# Reshaping a minibinder against siroheme decarboxylase

The target was siroheme decarboxylase from Thermodesulfobium.

Target sequence: MSNEKKIKLTEVEEALLEKIQHNFPIVEKPFDELGAQLGISPEMTIELLKKLKSEGIIRLIGGVFDPRKLGFKGTLIGLKVDKNHIDRIVEKINECHGVSHNYLRDHEYNLWFTLIMPSKEEINAFIEELRKEDGVISLIELPAKRIFKIDVRFKIKD

Starting binder sequence: PGYTEEEAEREFRRLIRAFRRARRNGDEEASDDAYDDMMVLVMNNPHLLELLVEEMEKVAEEQ

A model of the two together, with the target as the first chain:
């Protein structure tokens, strides 16, 4: 059990990460421009970015990248959860791939987490599902209004 | 290169100061920008979630 798997990046994926990290184009059609620089289509560029995000290689598209072009949205959720239901609710939110971390505290709003999903509609659907769960007494959403600049500093080589 | 935990905390505290300054000055755009930057930093550095929550509760208590 000692073997650790490393994510192997393609040459195109490495080039893409380098470009978005330092020189994301601020133009009307940034994916067309990125694709042209890499010799691939804008659709392929978007697919590669989504893949890298889903694999955890990038947590948010950083720097000058406009995350709305990928459709990802981010928010902060605070829950007031009845103490008898905390463990079950924690398990439920951890089943969601868009939840990266949660924070339990001894307070009125006792469970906090960040939620990143491909769309606002998916965020809203998850929120409404949580509101209906037994033990969820109250829910606060503090959405990011604008994610125009996300700084992704990533070591491609180890 | 990515931030160490210490570097991320330092940057987060800088953002908190900018956020508080923008709120004191009534600069809604700067306040929103600072909050968005704090969210991005927390998403990339989950250990900062506790600090974000504490700041937002202080903001709520001031109202």
């Amino acid at each position: 059990m000692s073997n650790e798997k490393k994510i192997k990046l393609t040459e195109v994926e490495e080039a893409l990460l380098e470009k978005i990290q330092h020189n994301f184009p601020i133009v009307e059609k940034p994916f067309d421009e990125l694709g042209a620089q890499l010799g691939i289509s804008p659709e392929m560029t978007i697919e590669l970015l989504k893949k890298l995000k889903s694999e955890g290689i990038i947590r948010l598209i950083g720097g000058v990248f406009d995350p709305r072009k990928l459709g990802f949205k981010g928010t902060l959720i605070g829950l007031k959860v009845d103490k008898n239901h905390i463990d079950r609710i924690v398990e439920k939110i951890n089943e969601c791939h868009g939840v990266s971390h949660n924070y339990l505290r001894d307070h009125e709003y006792n469970l906090w987490f960040t939620l990143i999903m491909p769309s606002k509609e998916e965020i809203n659907a998850f929120i409404e599902e949580l509101r209906k769960e037994d033990g969820v007494i109250s829910l606060i959403e503090l959405p990011a209004k604008r994610i125009f600049k996300i700084d992704v500093r990533f070591k491609i080589k180890d | 290169p990515g931030y160490t935990e210490e570097e991320a905390e330092r940057e987060f505290r800088r953002l908190i100061r900018a956020f508080r300054r923008a709120r004191r000055n009534g600069d809604e755009e700067a306040s929103d920008d600072a909050y968005d930057d704090m969210m991005v930093l927390v998403m990339n550095n989950p250990h900062l979630l506790e600090l974000l929550v504490e700041e937002m509760e202080k903001v709520a208590e001031e109202q």

All structures and binding changes described here came from computational prediction, not measurement.

## Mutant 1: positions 44 and 54

The binder received alanine in place of Asn44 (helix 2) and aspartate in place of Glu54 (helix 3). Neither original residue touched the target consistently. What the pair did to predicted binding was leave it about as it was. Asp54 formed a salt bridge with the target's Arg105, and the binder's Asp36 and Asp37 paired with Arg146, all without evident benefit. The starting sequence remained the working design.

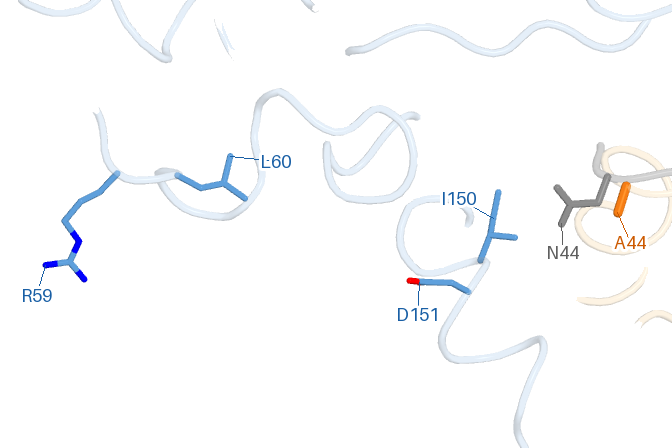
Alanine in place of Asn44 near target Arg59, Leu60 and Ile150, with the old side chain gray, the new one orange and target residues blue. These views use one predicted model apiece and draw its polar contacts as dashes; the text counts only contacts that most of the models share.

## Mutant 2: position 35

Valine went in place of the binder's Tyr35, a helix 2 residue that packed against the target's Leu142 and Ala144 and hydrogen-bonded to the Leu142 backbone. With valine installed, the binder proved inferior in the prediction and was discarded. No reliable pose emerged, but short, branched valine presumably could not replace the ring's reach or its hydroxyl.

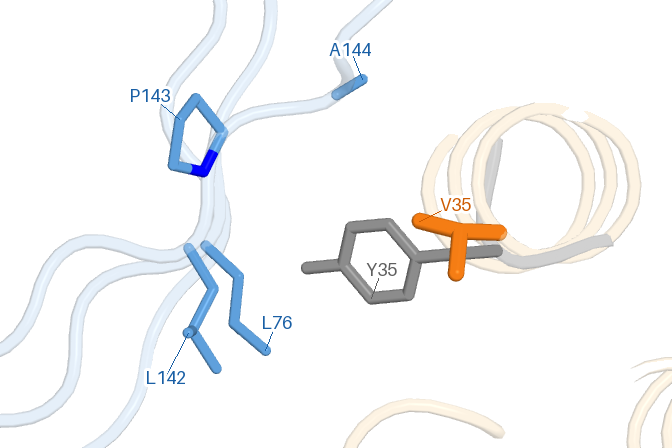
Valine in place of Tyr35, overlaid on the earlier pose beside target Leu76, Leu142, Pro143 and Ala144.

## Mutant 3: position 35

Next came leucine in place of the same tyrosine, the binder's contact with target Leu142 and Ala144. When the binder carried leucine, its predicted affinity fell, so tyrosine stayed. The pose was again uncertain. A longer aliphatic side chain did not suffice, suggesting that the aromatic ring, the hydrogen bond or both mattered.

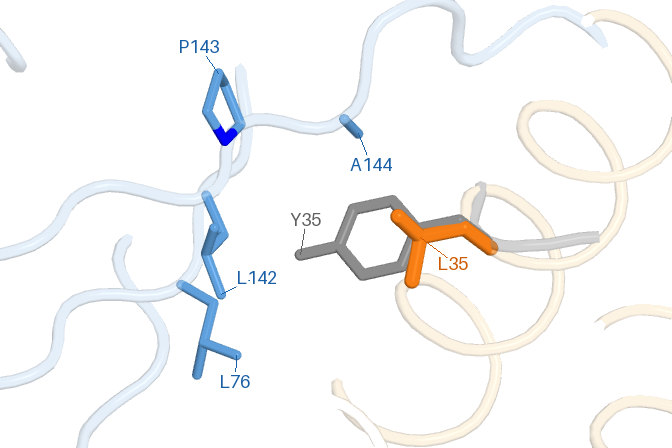
Leucine in place of Tyr35, overlaid on the earlier pose beside target Leu76, Leu142, Pro143 and Ala144.

## Mutant 4: positions 36 and 49

This mutant had methionine in place of both Asp36 (helix 2) and Leu49 (helix 3). The aspartate had rested on the target's Ala144, the leucine on His101, Asn102 and Tyr103. Here the mutations raised predicted binding, giving a new working design.

The pose shifted. Met36 packed against the target's Pro67 and Lys73, and Met49 against Tyr103, Trp112, Phe113 and Thr114. The binder's Tyr35 gained a hydrogen bond to the target's Leu76 backbone, although contacts with Lys145 and Ile116 disappeared. Flexible, nonpolar methionines plausibly fitted the target's strands better, but neither could be credited alone.

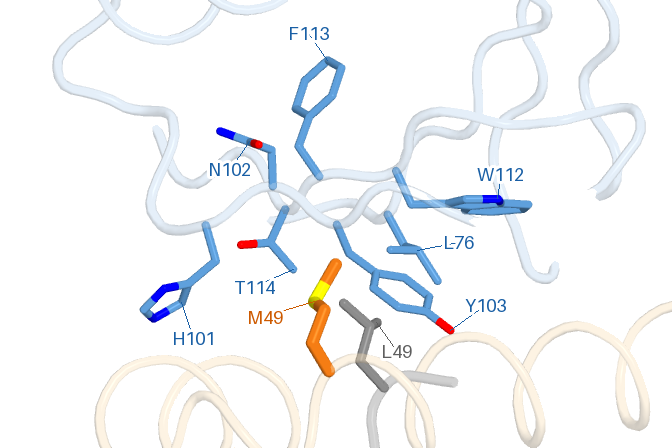
Methionine in place of Leu49, with target His101, Tyr103, Trp112, Phe113 and Thr114.

## Mutant 5: positions 19 and 57

The binder took valine in place of Phe19 (helix 1), which touched the target's Pro143, and arginine in place of Glu57 (helix 3), which formed a salt bridge with Arg105. This mutant probably bound far worse, according to the model, and was dropped. It had no dependable pose. Facing arginine with arginine likely turned attraction into repulsion, though losing the phenyl ring may also have hurt.

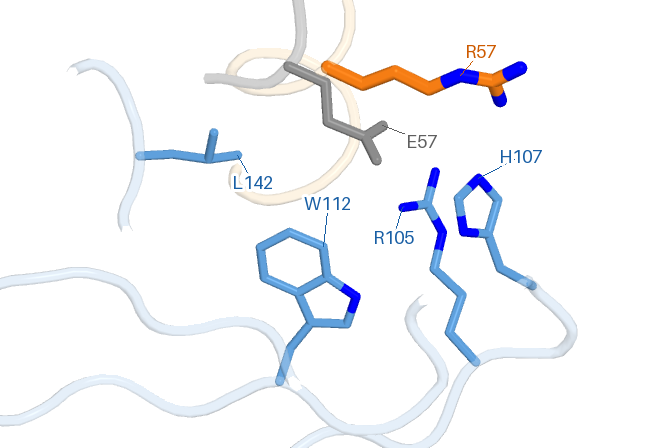
Arginine in place of Glu57, overlaid on the earlier pose near target Arg105, His107 and Trp112.

## Mutant 6: positions 39 and 43

Binder helix 2 received lysine in place of Met39 and asparagine in place of Met43. Met39 had lain against the target's Gly74, Thr75 and Thr114, while Met43 made a backbone hydrogen bond to His101. In terms of predicted binding, this was a large step backward, and the working design stood. The model settled on no pose. Burying lysine's charge was a plausible cause, though the mutations were not separated.

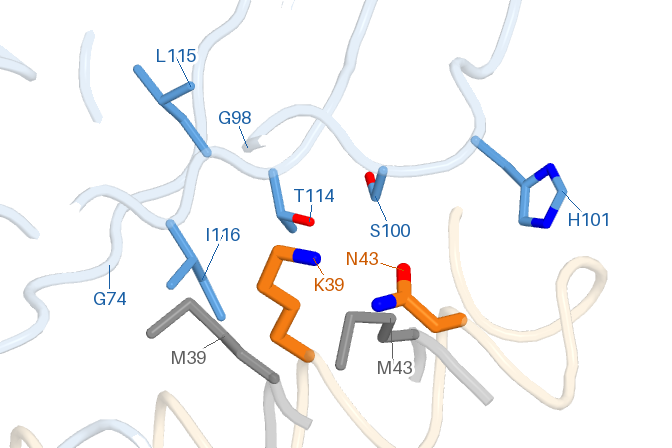
Lysine in place of Met39 and asparagine in place of Met43, with target Gly74, His101, Thr114 and Ile116.

## Mutant 7: positions 40 and 42

Also in binder helix 2, asparagine went in place of Val40, which touched the target's Pro67, and glutamine in place of Val42, which grazed His101. What these mutations did to computed binding was leave it roughly unchanged, and they were not kept. Asn40 hydrogen-bonded to the target's Phe65 backbone and Gln42 to Thr114. Packing by the binder's Phe19, Tyr35 and Met49 diminished, perhaps cancelling those gains.

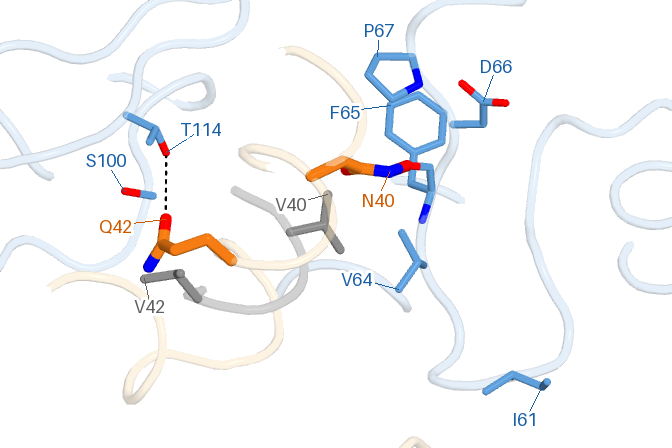
Asparagine in place of Val40 and glutamine in place of Val42, with target Phe65, Pro67 and Thr114.

## Mutant 8: position 23

Binder helix 1 received leucine in place of Arg23, which only brushed the target's Pro143. With leucine installed, the binder proved superior in the model and became the working design. Leu23 made no lasting target contact, although the binder's Met36 now reached the target's Ile116. The contacts did not really explain the gain, which may have been indirect.

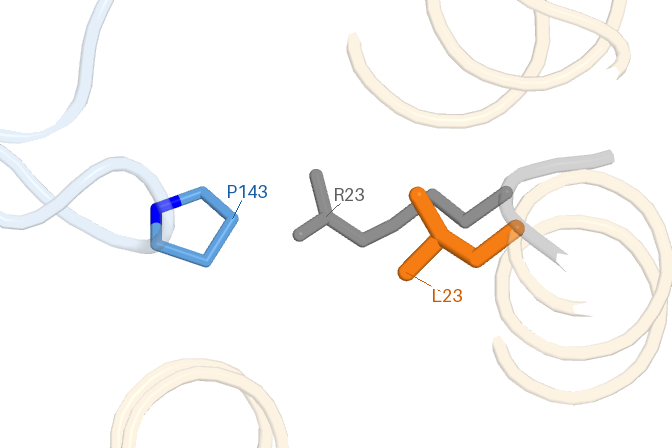
Leucine in place of Arg23, near target Pro143.

## Mutant 9: positions 37 and 50

Two binder acids became amides: asparagine in place of Asp37 (helix 2), which paired with the target's Arg68, and glutamine in place of Glu50 (helix 3), which leaned on Tyr103. When the binder carried both, its predicted affinity held about steady, and the acids stayed. Gln50 preserved the packing, while Asn37 lost the salt bridge. That bridge seemed dispensable, perhaps because water competes for exposed charges.

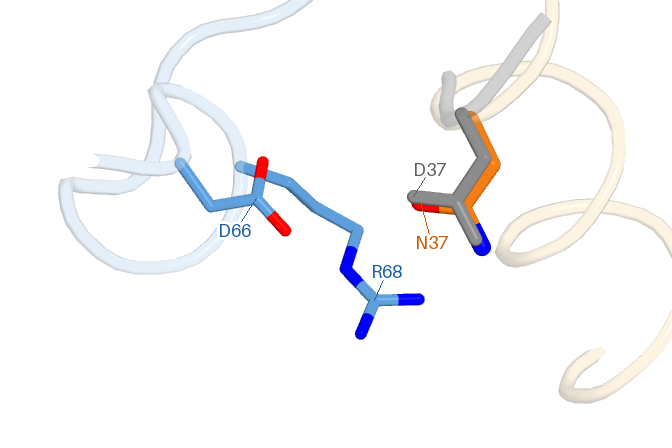
Asparagine in place of Asp37, with target Asp66 and Arg68.

## Mutant 10: position 32

Glutamate went in place of the binder's Asp32, a helix 2 residue by then without a stable target contact. Here the mutation kept modelled binding about level and was not adopted. The longer acid found no partner either. The binder's Asp37 came near the target's like-charged Asp66, at no apparent cost.

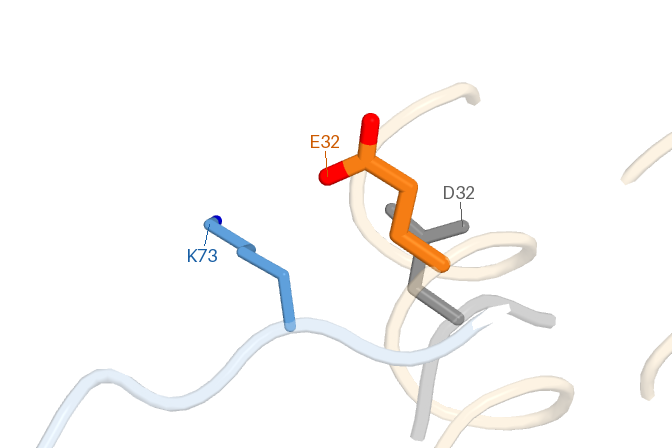
Glutamate in place of Asp32, near target Lys73.

## Mutant 11: positions 43 and 44

This mutant combined asparagine in place of Met43 with arginine in place of Asn44, in binder helix 2. Met43 had touched the target's Ser100 and made a backbone hydrogen bond to His101; Asn44 had no regular partner. The mutant was predicted to bind better, probably, and became the working design.

Asn43 kept those contacts and added a hydrogen bond to the target's Thr114, while Arg44 packed against Gly62. An amide plausibly suited this polar patch, though either mutation could have supplied the gain. Asn43's presence here also pointed to Lys39 as the likelier problem in mutant 6.

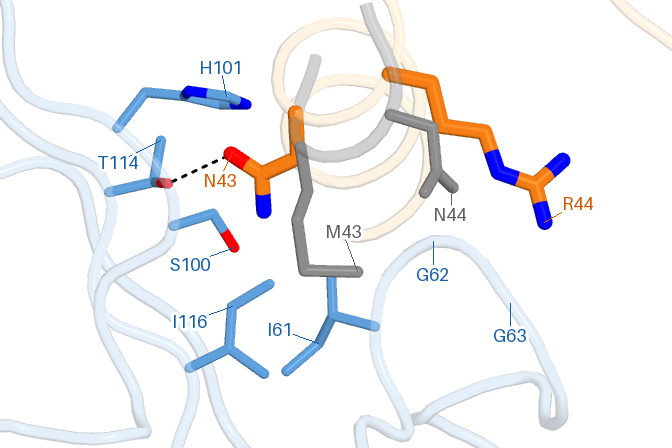
Asparagine in place of Met43 and arginine in place of Asn44, with target Gly62, Ser100, His101 and Thr114.

## Mutant 12: positions 35 and 53

The binder received histidine in place of Tyr35 and isoleucine in place of Val53 (helix 3). Tyr35 had packed against the target's Thr75 and Pro143 and hydrogen-bonded to the Leu76 and Leu142 backbones; Val53 had touched Leu76, Tyr103 and Trp112. In terms of predicted binding, this was neither a gain nor a loss, and it was set aside.

His35 retained only Pro143. Ile53 exchanged Leu76 for Arg105, and the binder's Glu50 gained a salt bridge to Arg105 and a hydrogen bond to Tyr103. Gains along helix 3 may have masked losses at position 35.

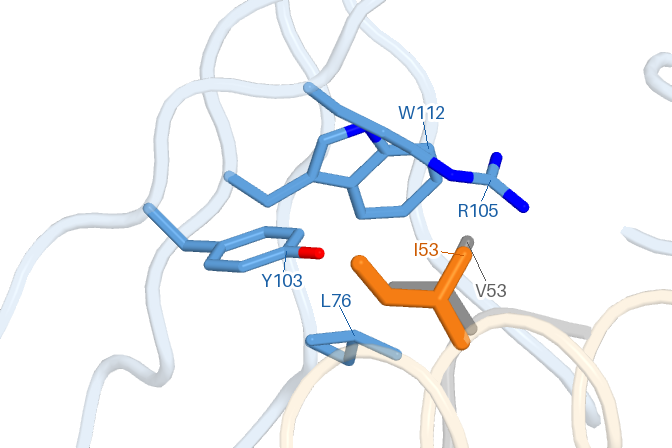
Isoleucine in place of Val53, with target Leu76, Tyr103, Arg105 and Trp112.

## Mutant 13: positions 19 and 53

Isoleucine in place of the binder's Val53 was tried again, now with tyrosine in place of Phe19. The valine had touched the target's Leu76, Tyr103 and Trp112, the phenylalanine Pro143. What this pair did to predicted binding was strengthen it, making it the working design.

Tyr19 merely grazed Pro143, while Ile53 packed against Tyr103, Arg105 and Trp112. The binder's Glu50 again bonded to Tyr103 and Arg105, and its Ala60 reached Lys145, although Met49 lost some packing. The recurring pattern suggested that larger isoleucine seated helix 3 favorably, but it was never tested alone.

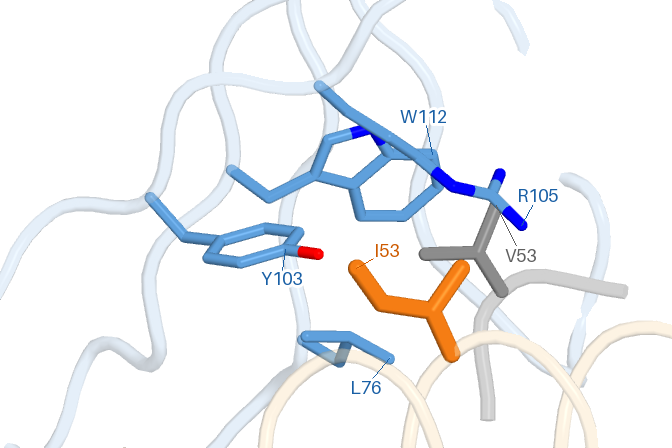
Isoleucine in place of Val53, among target Leu76, Tyr103, Arg105 and Trp112.

## Mutant 14: positions 39 and 40

Isoleucine went in place of the binder's Met39, which covered the target's Gly74, Thr75 and Thr114, and methionine in place of Val40, which skimmed Pro67 and Ile116. With these installed, the binder proved roughly equivalent in the prediction, so the working design stayed. Ile39 kept the old contacts and added Ile116; Met40 settled on Pro67. Both sites apparently tolerated these nonpolar exchanges.

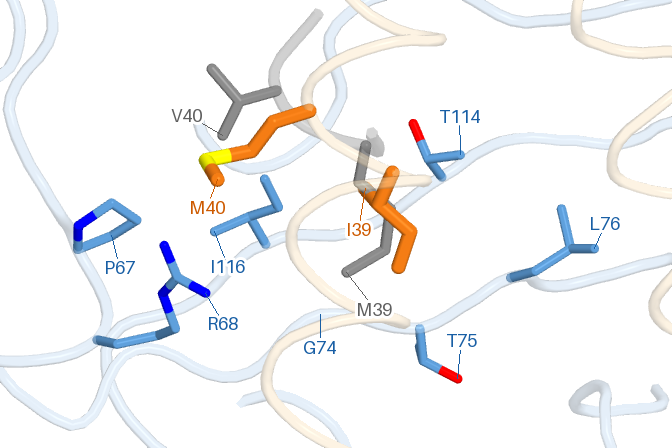
Isoleucine in place of Met39 and methionine in place of Val40, with target Pro67, Gly74, Thr75, Thr114 and Ile116.

## Mutant 15: positions 32 and 35

The binder took glutamate in place of the unengaged Asp32 and histidine in place of Tyr35, which touched the target's Thr75, Leu76, Leu142 and Pro143. When it carried both, its predicted affinity fell, and the mutant was rejected. Glu32 remained unpaired, His35 lost the backbone hydrogen bonds, and the binder's Val59 and Ala60 lost their packing. Since Glu32 alone had been neutral, histidine was the likelier cause, with no newly added Ile53 to offset it this time.

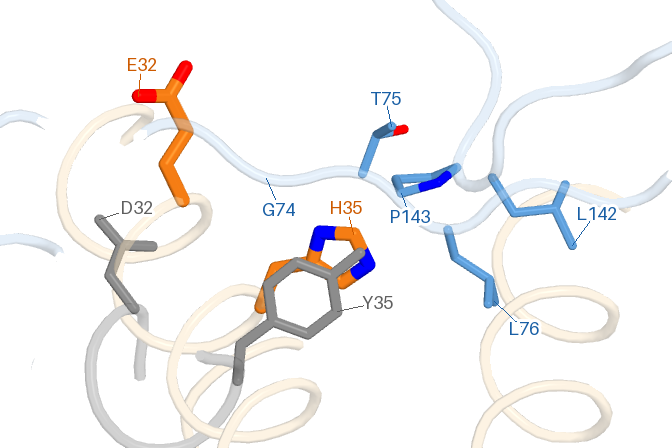
Histidine in place of Tyr35 and glutamate in place of Asp32, with target Thr75, Leu76, Leu142 and Pro143.

## Mutant 16: positions 39 and 61

Tyrosine went in place of the binder's Met39, seated on the target's Gly74, Thr75 and Thr114, and aspartate in place of Glu61 (helix 3), which barely reached Lys145. Here the mutations sharply lowered predicted binding and were discarded. Asp61 formed a salt bridge with Lys145, but Tyr39 kept only Thr114. A rigid ring probably fitted poorly where methionine and isoleucine had lain close to the strand.

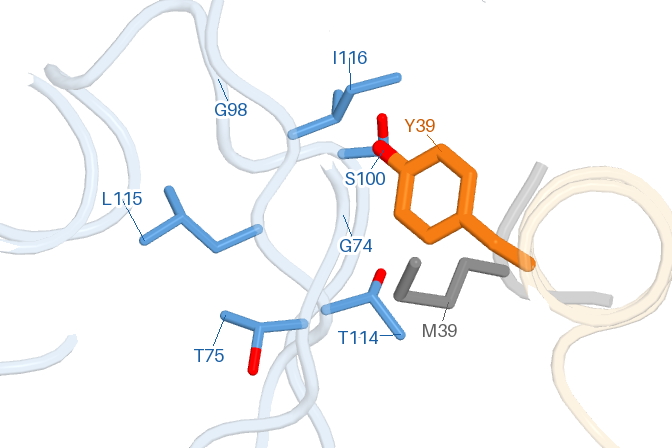
Tyrosine in place of Met39, with target Gly74, Thr75, Thr114 and Ile116.

## Mutant 17: positions 36 and 43

The binder received glutamine in place of Met36 and leucine in place of Asn43. Met36 had packed against the target's Pro67, Arg68, Lys73 and Ile116; Asn43 had touched Ser100 and hydrogen-bonded to His101 and Thr114. This mutant probably bound worse, by the model's estimate, and was not kept.

Gln36 hydrogen-bonded to the target's Gly74 backbone but left Pro67 and Ile116. Leu43 gained packing against the target's Leu60 and Ile116 but gave up the Thr114 hydrogen bond. Either site may have suffered from its change in polarity.

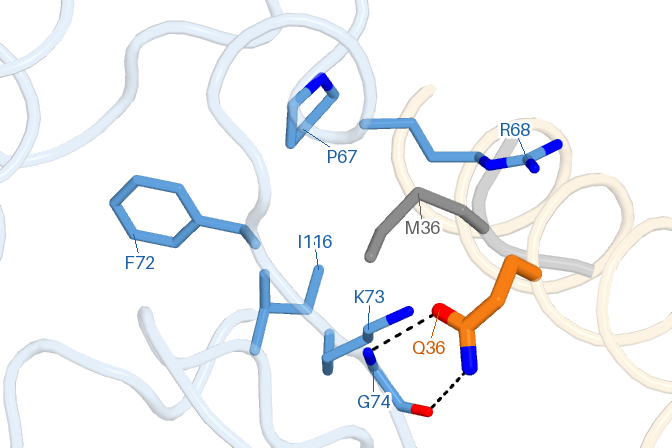
Glutamine in place of Met36, with target Pro67, Arg68, Lys73, Gly74 and Ile116.

## Mutant 18: positions 44 and 50

Lysine went in place of the binder's Arg44, now hydrogen-bonded to the target's Gln21 backbone, and alanine in place of Glu50, which engaged Tyr103 and Arg105. In terms of predicted binding, this was a major step backward, and it was dropped. No trustworthy pose resulted. Alanine could supply neither Glu50's polar bonds nor the packing that glutamine had preserved, though lysine may also have been a poor substitute for arginine.

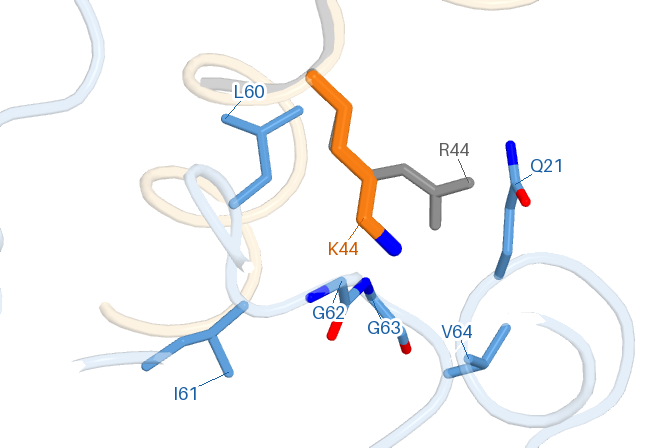
Lysine in place of Arg44, overlaid on the earlier pose near target Gln21, Gly62 and Gly63.

## Mutant 19: position 57

The binder received lysine in place of Glu57, a salt-bridge partner of the target's Arg105. What lysine did to predicted binding was weaken it greatly, so glutamate stayed. No convincing pose was found. This lone mutation supported the inference from mutant 5 that a positive charge here was repelled by Arg105.

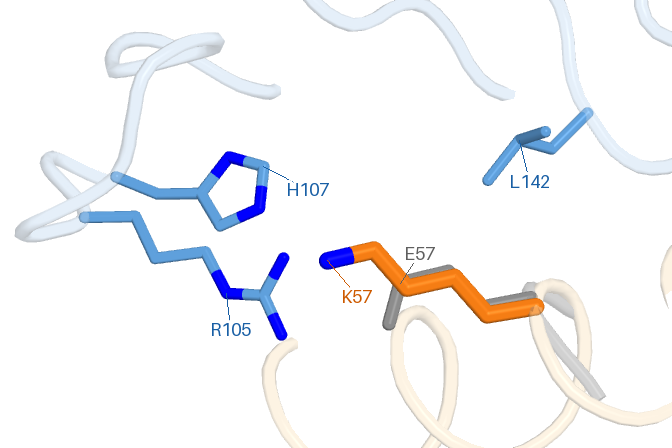
Lysine in place of Glu57, overlaid on the earlier pose near target Arg105, His107 and Leu142.

## The final design and what the target wanted

Mutant 13 was the best overall, with a confidently modelled interface and far better predicted binding than the start. It carried the new residues Tyr19, Leu23, Met36, Asn43, Arg44, Met49 and Ile53.

Final binder sequence: PGYTEEEAEREFRRLIRAYRRALRNGDEEASDDAYMDMMVLVNRNPHLMELLIEEMEKVAEEQ

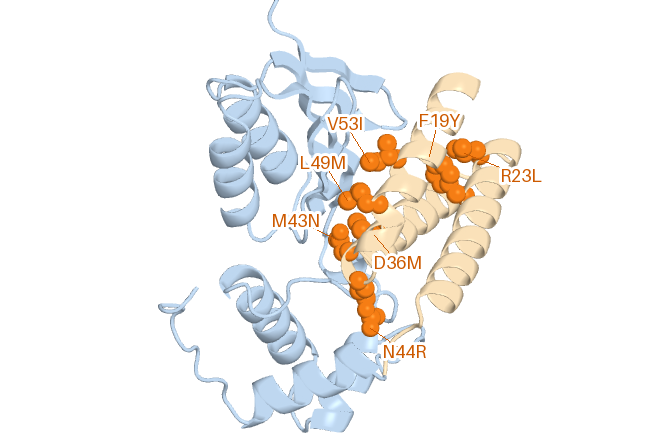
The whole final complex, with the target pale blue, the binder pale orange and side chains that differ from the start as orange spheres.

Binder helices 2 and 3 carried the interface. On helix 2, the predictions favored tyrosine at 35, reaching the target's Leu76 and Leu142 backbones, and nonpolar, nonaromatic side chains at 36 and 39, against its Pro67, Thr75 and Ile116. They also favored Asn43 paired with Arg44, hydrogen-bonding to the target's Thr114 and Gln21 respectively.

On helix 3, they favored hydrophobic Met49 and Ile53 over the target's Tyr103, Phe113 and Trp112, with the binder's unvaried Leu52 and Met56 covering Leu76. Glutamates at 50 and 57 complemented the target's Arg105.

The predictions argued against a positive charge at binder position 57, against replacing Tyr35 and, less directly, against lysine or tyrosine at 39 and alanine at 50. Extra salt bridges or hydrogen bonds were no guarantee of a predicted gain, especially when close packing was lost elsewhere.